# A nanobody for a Rho-binding antiterminator, one mutant at a time

Our story began with a glutamate, sitting on a helix of the Rho-binding antiterminator from Leptolyngbyaceae, within reach of all three CDR loops of a nanobody. Every structure and binding effect we will discuss was computed, and none was measured.

The target sequence: MSDYTPVSCGLQDKLEAIATLHRTAKITYQSDTDGTATTESKVVDIYASNGADYCKLGNGTIIRLDKLETIHAGGEQIL

The starting nanobody: EVQLQASGGGFVQPGGSLRLSCAASGATSSLYTAGWFRQAPGKEREFVSAISRNGGHYHYYADSVKGRFTISRDNSKNTVYLQMNSLRAEDTATYYCAWSSRFRLSPDDAYWGQGTQVTVSS

Backbone model:
């Protein structure tokens, strides 16, 4: 937990746009249990907790923002 | 634990301006979005404006205040501001600041300040 460094303002802005526009994104991320994982879902929320930032996906997955590896939405590479 | 301190309300003539401020203290590292709601007597509390942590890129206004009100924030002071210009009688209300750990500012999930009265009357 204490190793979190906030991600760029640009990435946070893009995640907020995905959530606001209800877009589906294909996301790869570092999972705590399974190494690199891939999922495709809407981003339903972004929030701060205990000094770290997270996104919540429509399928229930929660990802700390610094664990995000790639994001594609609408044919565009966001991350 | 988050404590909010709002200020800047008052009495003003139509066409005038006021600037509201709301400072957050305490466990502020868990805060993301800040905003303003208002409630006129006999009416439900209504959304006015919100701004996400990144400041001026993502900010929102109710249609009734667009072009007249400007929201901003200073993250070094954990303070959100509402600059209210071209005030009208219908802007008369108690204004409440709200802070949330979430991007979406919901009344149910927010920390609330005490209200500050804005009265616009000739």

Numbering runs sequentially along each chain, without an antibody scheme. That glutamate was target E16, and the binder met it with Y32 from CDR1, S52 and Y58 from CDR2, and F103 from CDR3. Nearby, CDR3 lay along a target strand running from D45 to A48, while binder R53 formed a salt bridge with target D53.

A script chose the mutations. Each mutant was built from, and compared with, the best design so far, which we will call the baseline.

## 1. Y58N

Y58N was predicted to be tolerated, scoring about level with the start. In CDR2, the tyrosine had rested against target D13, E16 and A17 and hydrogen-bonded to the D13 backbone. Asparagine kept no lasting contact, which suggests that the ring contributed less than its footprint implied. The baseline stayed as it was.

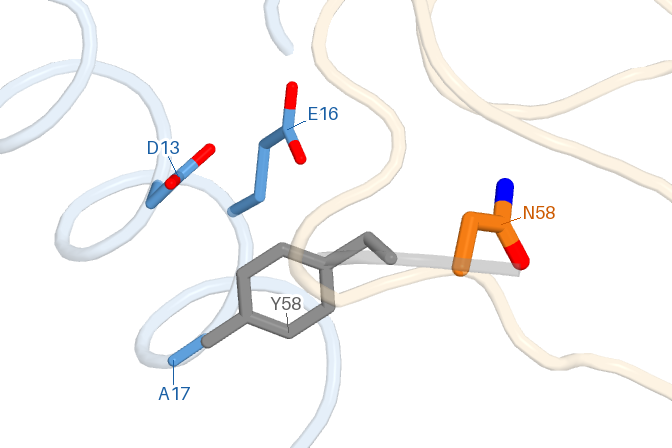
Binder mutation Y58N is shown with the old side chain in gray, the new one in orange, and target D13, E16 and A17 in blue. Each close-up shows one of several predicted models, with close polar atoms joined by dashes; the text counts only contacts that most of the models share.

## 2. N54S

N54S left the score essentially unchanged and was not adopted. This CDR2 asparagine had touched target C9 and hydrogen-bonded to D13. Serine bonded to both D13 and E16 but gave up C9, and binder H57 lost its packing against target D13. The gains and losses may simply have cancelled.

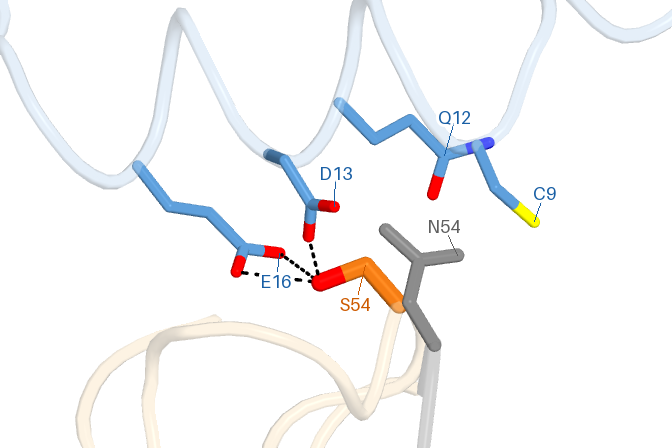
Binder mutation N54S is shown beside target C9, Q12, D13 and E16.

## 3. S29R

S29R was favored by the calculation and became the baseline. Like the serine before it, this CDR1 arginine only grazed target A48 and G51. The new contact appeared over in CDR3, where binder R104 settled against target D45. Extra positive charge might suit this acidic site, but the local contacts did not explain the gain.

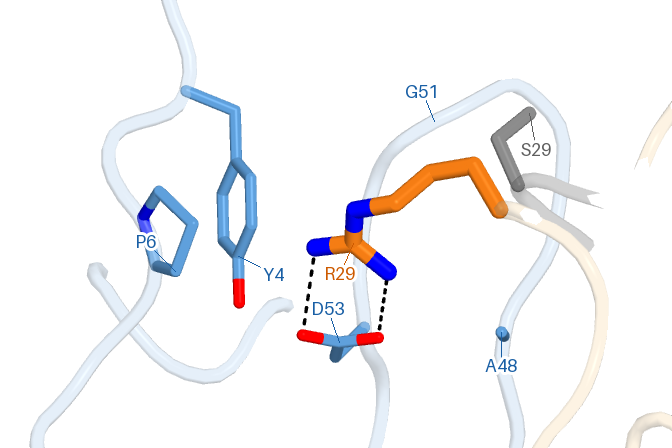
Binder mutation S29R is shown with target A48, G51 and D53.

## 4. R29F/Y32F/Y58R

R29F/Y32F/Y58R scored far below the baseline, and no reliable complex emerged. Binder Y32 had packed against target E16 and I46 and hydrogen-bonded to E16, and phenylalanine lacks its hydroxyl. However, the mutant also removed the newly adopted R29 and replaced the Y58 ring on the target helix, so we could not single out a cause.

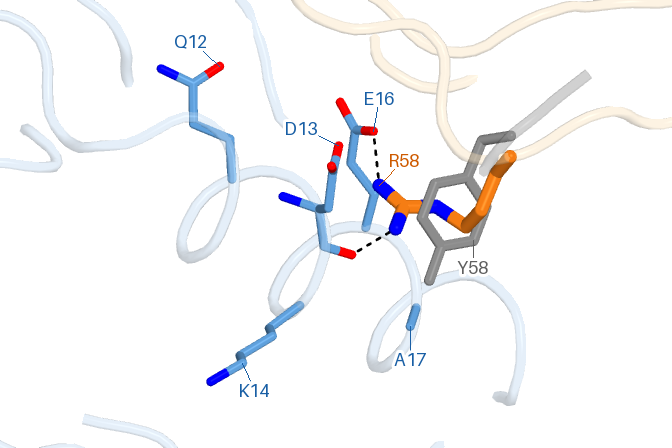
Binder mutation Y58R is shown near target Q12, D13, E16 and A17.

## 5. S30I/Y58N/R104V

S30I/Y58N/R104V was predicted to be severely damaging, leaving the binder's placement uncertain. Binder R104 had hydrogen-bonded to the backbone of target A19 and V44, which a valine side chain cannot do, while S30 had only brushed target A48 and N50. Because Y58N alone had been tolerated earlier, suspicion fell on the other mutations or on the combination.

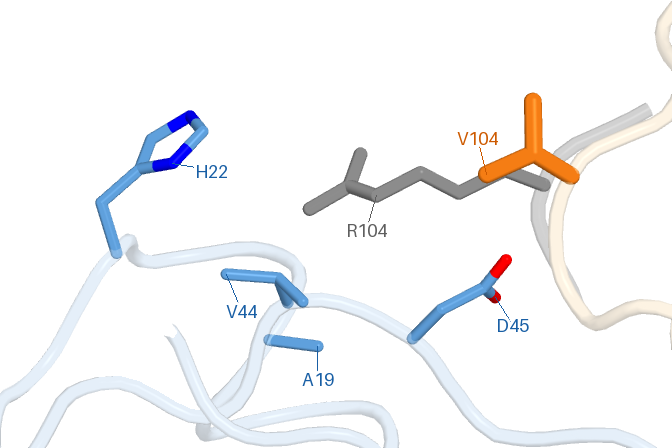
Binder mutation R104V is laid onto the baseline pose beside target A19, H22, V44 and D45.

## 6. N54R

N54R was inferior by the score. In this baseline, the asparagine touched target C9 and hydrogen-bonded to Q12. Arginine spread across C9, Q12 and E16 and made a salt bridge with D13. That looked attractive, so the contacts alone did not explain the result. Perhaps accommodating a long, flexible side chain cost more than the bridge returned.

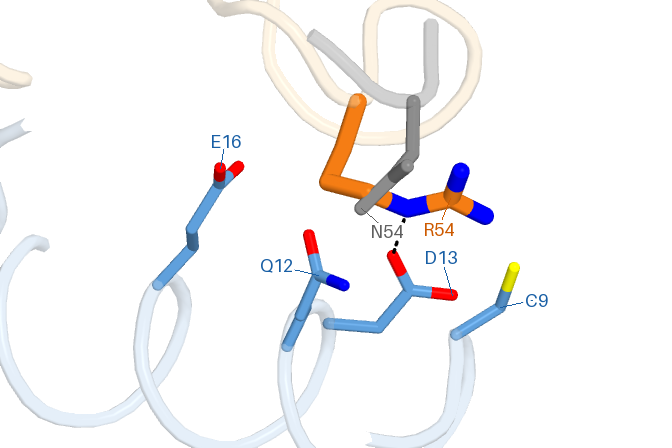
Binder mutation N54R is shown with target C9, Q12, D13 and E16.

## 7. Y32L

Y32L was strongly disfavored by the calculation, which found no convincing arrangement of the two proteins. Here we could assign the effect to one position. The tyrosine had offered a hydrogen bond to target E16 and a broad surface against E16 and I46. Leucine is hydrophobic too, so the ring, the hydroxyl or both probably mattered.

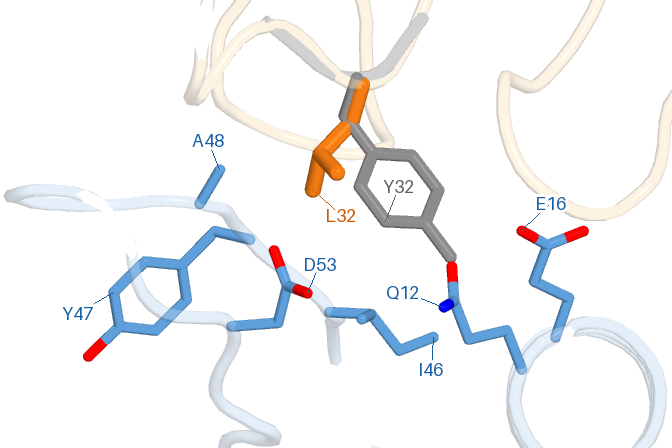
Binder mutation Y32L is laid onto the baseline pose among target Q12, E16, I46 and Y47.

## 8. S52N/Y58R/F103R

S52N/Y58R/F103R was computed to be highly unfavorable, with no dependable binding geometry. All the original residues had contacted target E16, S52 through a hydrogen bond and the aromatics through packing. Binder F103 had also lain against target I46. Arginines might seem natural partners for a glutamate, but they apparently could not replace what this combination removed.

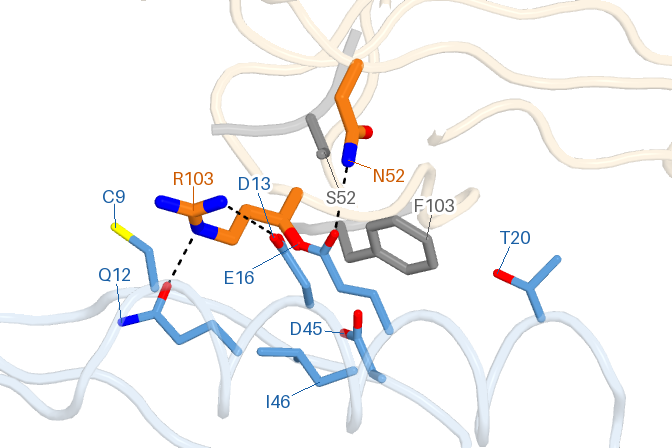
Binder mutations F103R and S52N are shown with target D13, E16, D45 and I46.

## 9. F103K

On its own, F103K scored far below the baseline, and the binder could not be placed with confidence. The phenylalanine had bridged the target's helix and strand, packing against E16 and I46 while its backbone bonded to D45 and I46. A likely explanation was that a charged amine fitted poorly where a nonpolar ring had been sheltered.

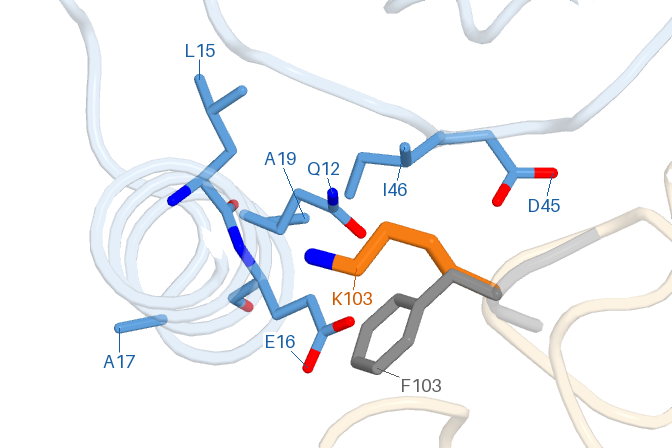
Binder mutation F103K is laid onto the baseline pose near target E16, A19, D45 and I46.

## 10. N54Y

The calculation disfavored N54Y. Tyrosine lay against target C9 and Q12 but lost the hydrogen bond to Q12, and binder R104 lost both its packing and its backbone hydrogen bond with target D45. Taken with the serine and arginine mutants, this suggested that position 54 preferred a small polar residue.

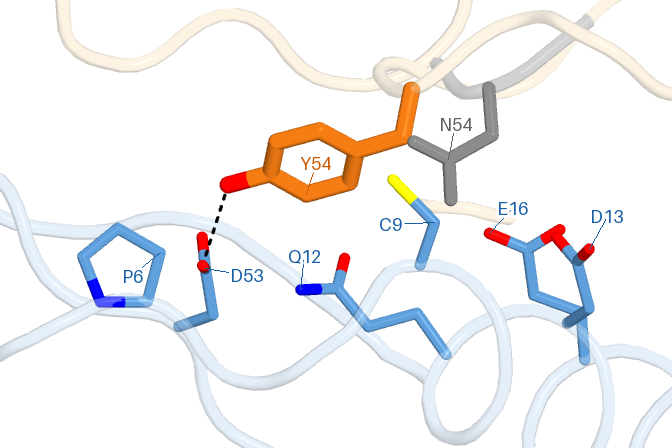
Binder mutation N54Y is shown beside target C9, Q12, D13 and E16.

## 11. R29P

R29P was predicted to be very damaging and gave no trustworthy complex. The arginine had made only glancing contact with target A48 and G51, so lost contacts hardly accounted for it. Proline restricts the backbone in a way that serine and arginine do not, and it may have distorted the loop carrying binder Y32.

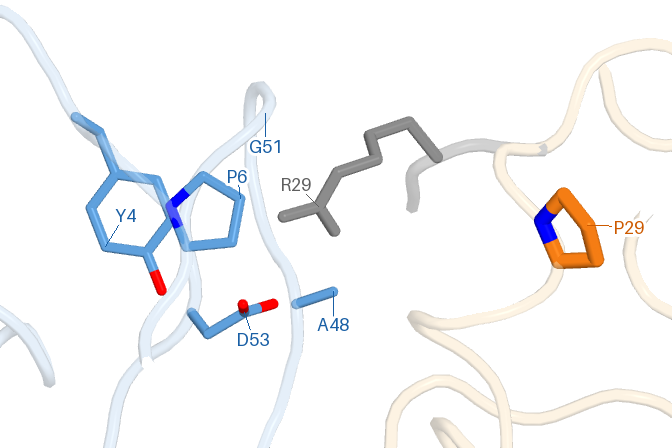
Binder mutation R29P is laid onto the baseline pose with target A48, G51 and D53.

## 12. L31M/S52T/F103I

L31M/S52T/F103I scored below the baseline. Locally, little changed: methionine lost a faint contact with target A48, threonine kept the E16 hydrogen bond and added packing, and isoleucine still met E16 and I46, though its backbone bond to D45 disappeared. Farther away, binder N54 let go of target C9, and binder R104 lost its bonds to target A19 and V44. The beta-branched residues may have shifted the loops, but neither was tested alone.

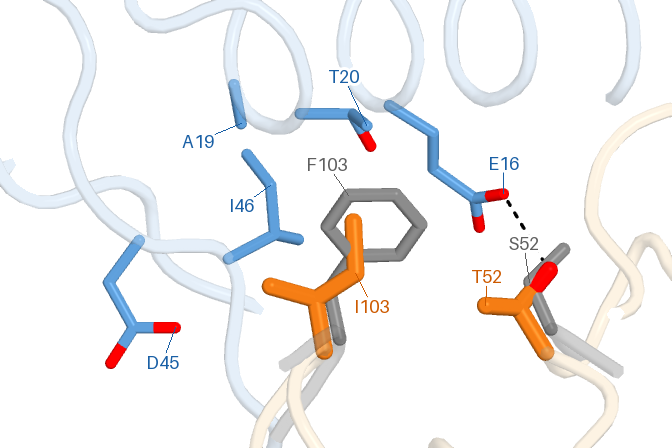
Binder mutations F103I and S52T are shown with target E16, T20, D45 and I46.

## 13. R102H

R102H was superior by the score and joined S29R in the baseline. This CDR3 arginine had formed a salt bridge with target D45 and leaned on Y47. Histidine hydrogen-bonded to D45 and packed against both residues. Its compact ring may have fitted the strand better, even though binder F103 and R104 lost their own contacts with target D45.

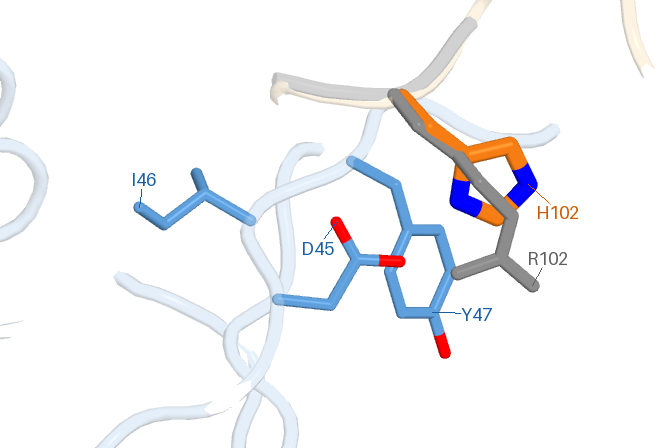
Binder mutation R102H is shown against target D45, I46 and Y47.

## 14. R53K/G56S/F103L

R53K/G56S/F103L was predicted to be advantageous, and all three mutations were carried forward. Lysine kept the salt bridge to target D53 while losing a hydrogen bond to Q12, and serine just reached D13. Leucine preserved the packing on E16 and I46 and the backbone pairing with I46, and regained the backbone bond to D45.

Meanwhile, binder R29 engaged a target loop, packing against N50 and hydrogen-bonding to the backbone of N50 and G51. That may have contributed, but no single mutation could claim the credit.

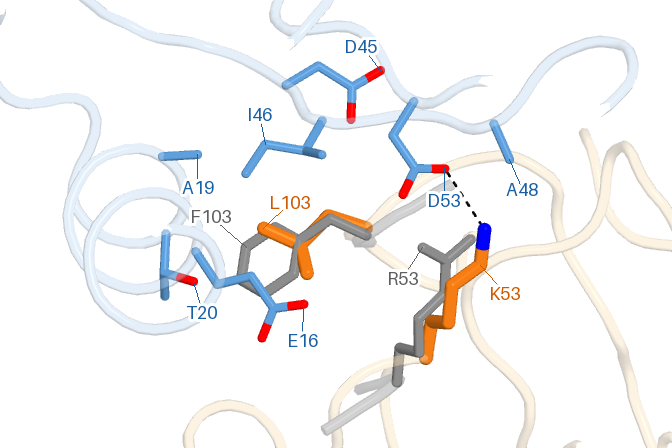
Binder mutations F103L and R53K are shown with target E16, D45, I46 and D53.

## 15. S52R/K53Y/L103Y

S52R/K53Y/L103Y was far inferior to the new baseline by the score, and its docking was unresolved. Arginine replaced the small serine that bonded to target E16, one tyrosine removed the charge paired with target D53, and the other put a hydroxyl-bearing ring where leucine had met target I46. Crowding and the lost salt bridge were both plausible causes, and we could not separate them.

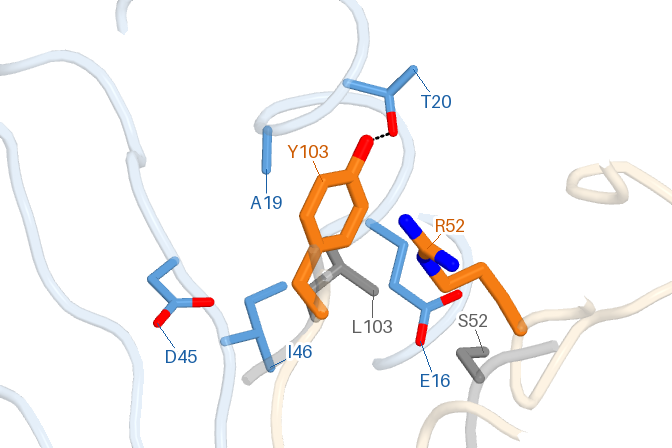
Binder mutations L103Y and S52R are shown near target E16, T20, D45 and I46.

## 16. L103P

L103P was computed to be strongly unfavorable, with no credible bound structure. Leucine had packed against target E16 and I46 while its main chain hydrogen-bonded to D45 and I46. Proline has no amide hydrogen to donate and fits poorly into paired strands, so it probably disrupted the backbone pairing as well as the packing.

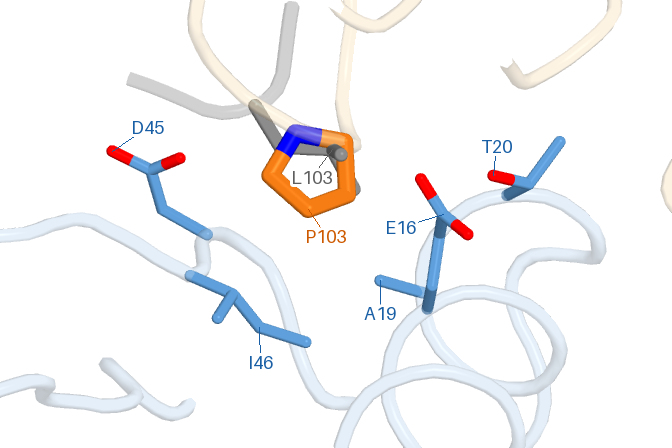
Binder mutation L103P is shown with target E16, A19, D45 and I46.

## What this target wants from a binder

The best design was mutant 14, carrying S29R/R53K/G56S/R102H/F103L relative to the start. It scored far above the starting nanobody, and its interface was predicted with confidence.

Its sequence: EVQLQASGGGFVQPGGSLRLSCAASGATRSLYTAGWFRQAPGKEREFVSAISKNGSHYHYYADSVKGRFTISRDNSKNTVYLQMNSLRAEDTATYYCAWSSHLRLSPDDAYWGQGTQVTVSS

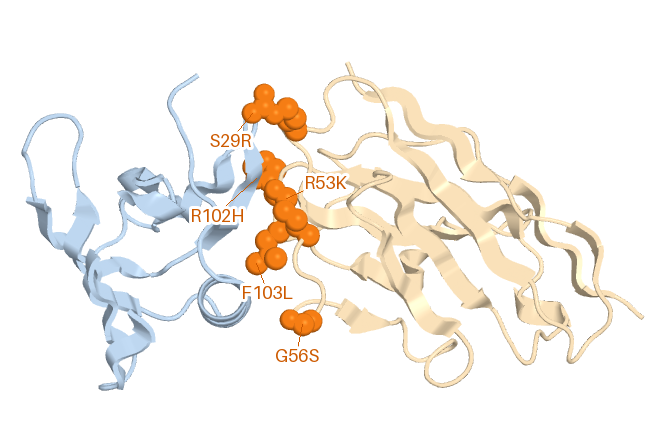
The whole final complex is shown with the target in pale blue, the binder in pale orange, and side chains that differ from the start as orange spheres.

The predictions favored a binder that surrounded target E16 and paired with the neighboring strand. That meant tyrosine at binder position 32 and a nonpolar leucine or phenylalanine at 103, with the backbones of 101 and 103 bonded to target A48 and I46. Histidine was preferred to arginine at 102, against target D45 and Y47.

Around that core, the favored designs had small polar residues at binder positions 52 and 54, a positive charge at 53 facing target D53, and arginine at 29 beside the target loop. The ring at 58 appeared dispensable when changed alone.

The calculations argued against proline at 29 or 103, lysine at 103, leucine at 32 and bulky residues at 54. Although the site was acidic, a salt bridge did not guarantee a better score, and the predictions appeared to favor charge only where the side chain also fitted.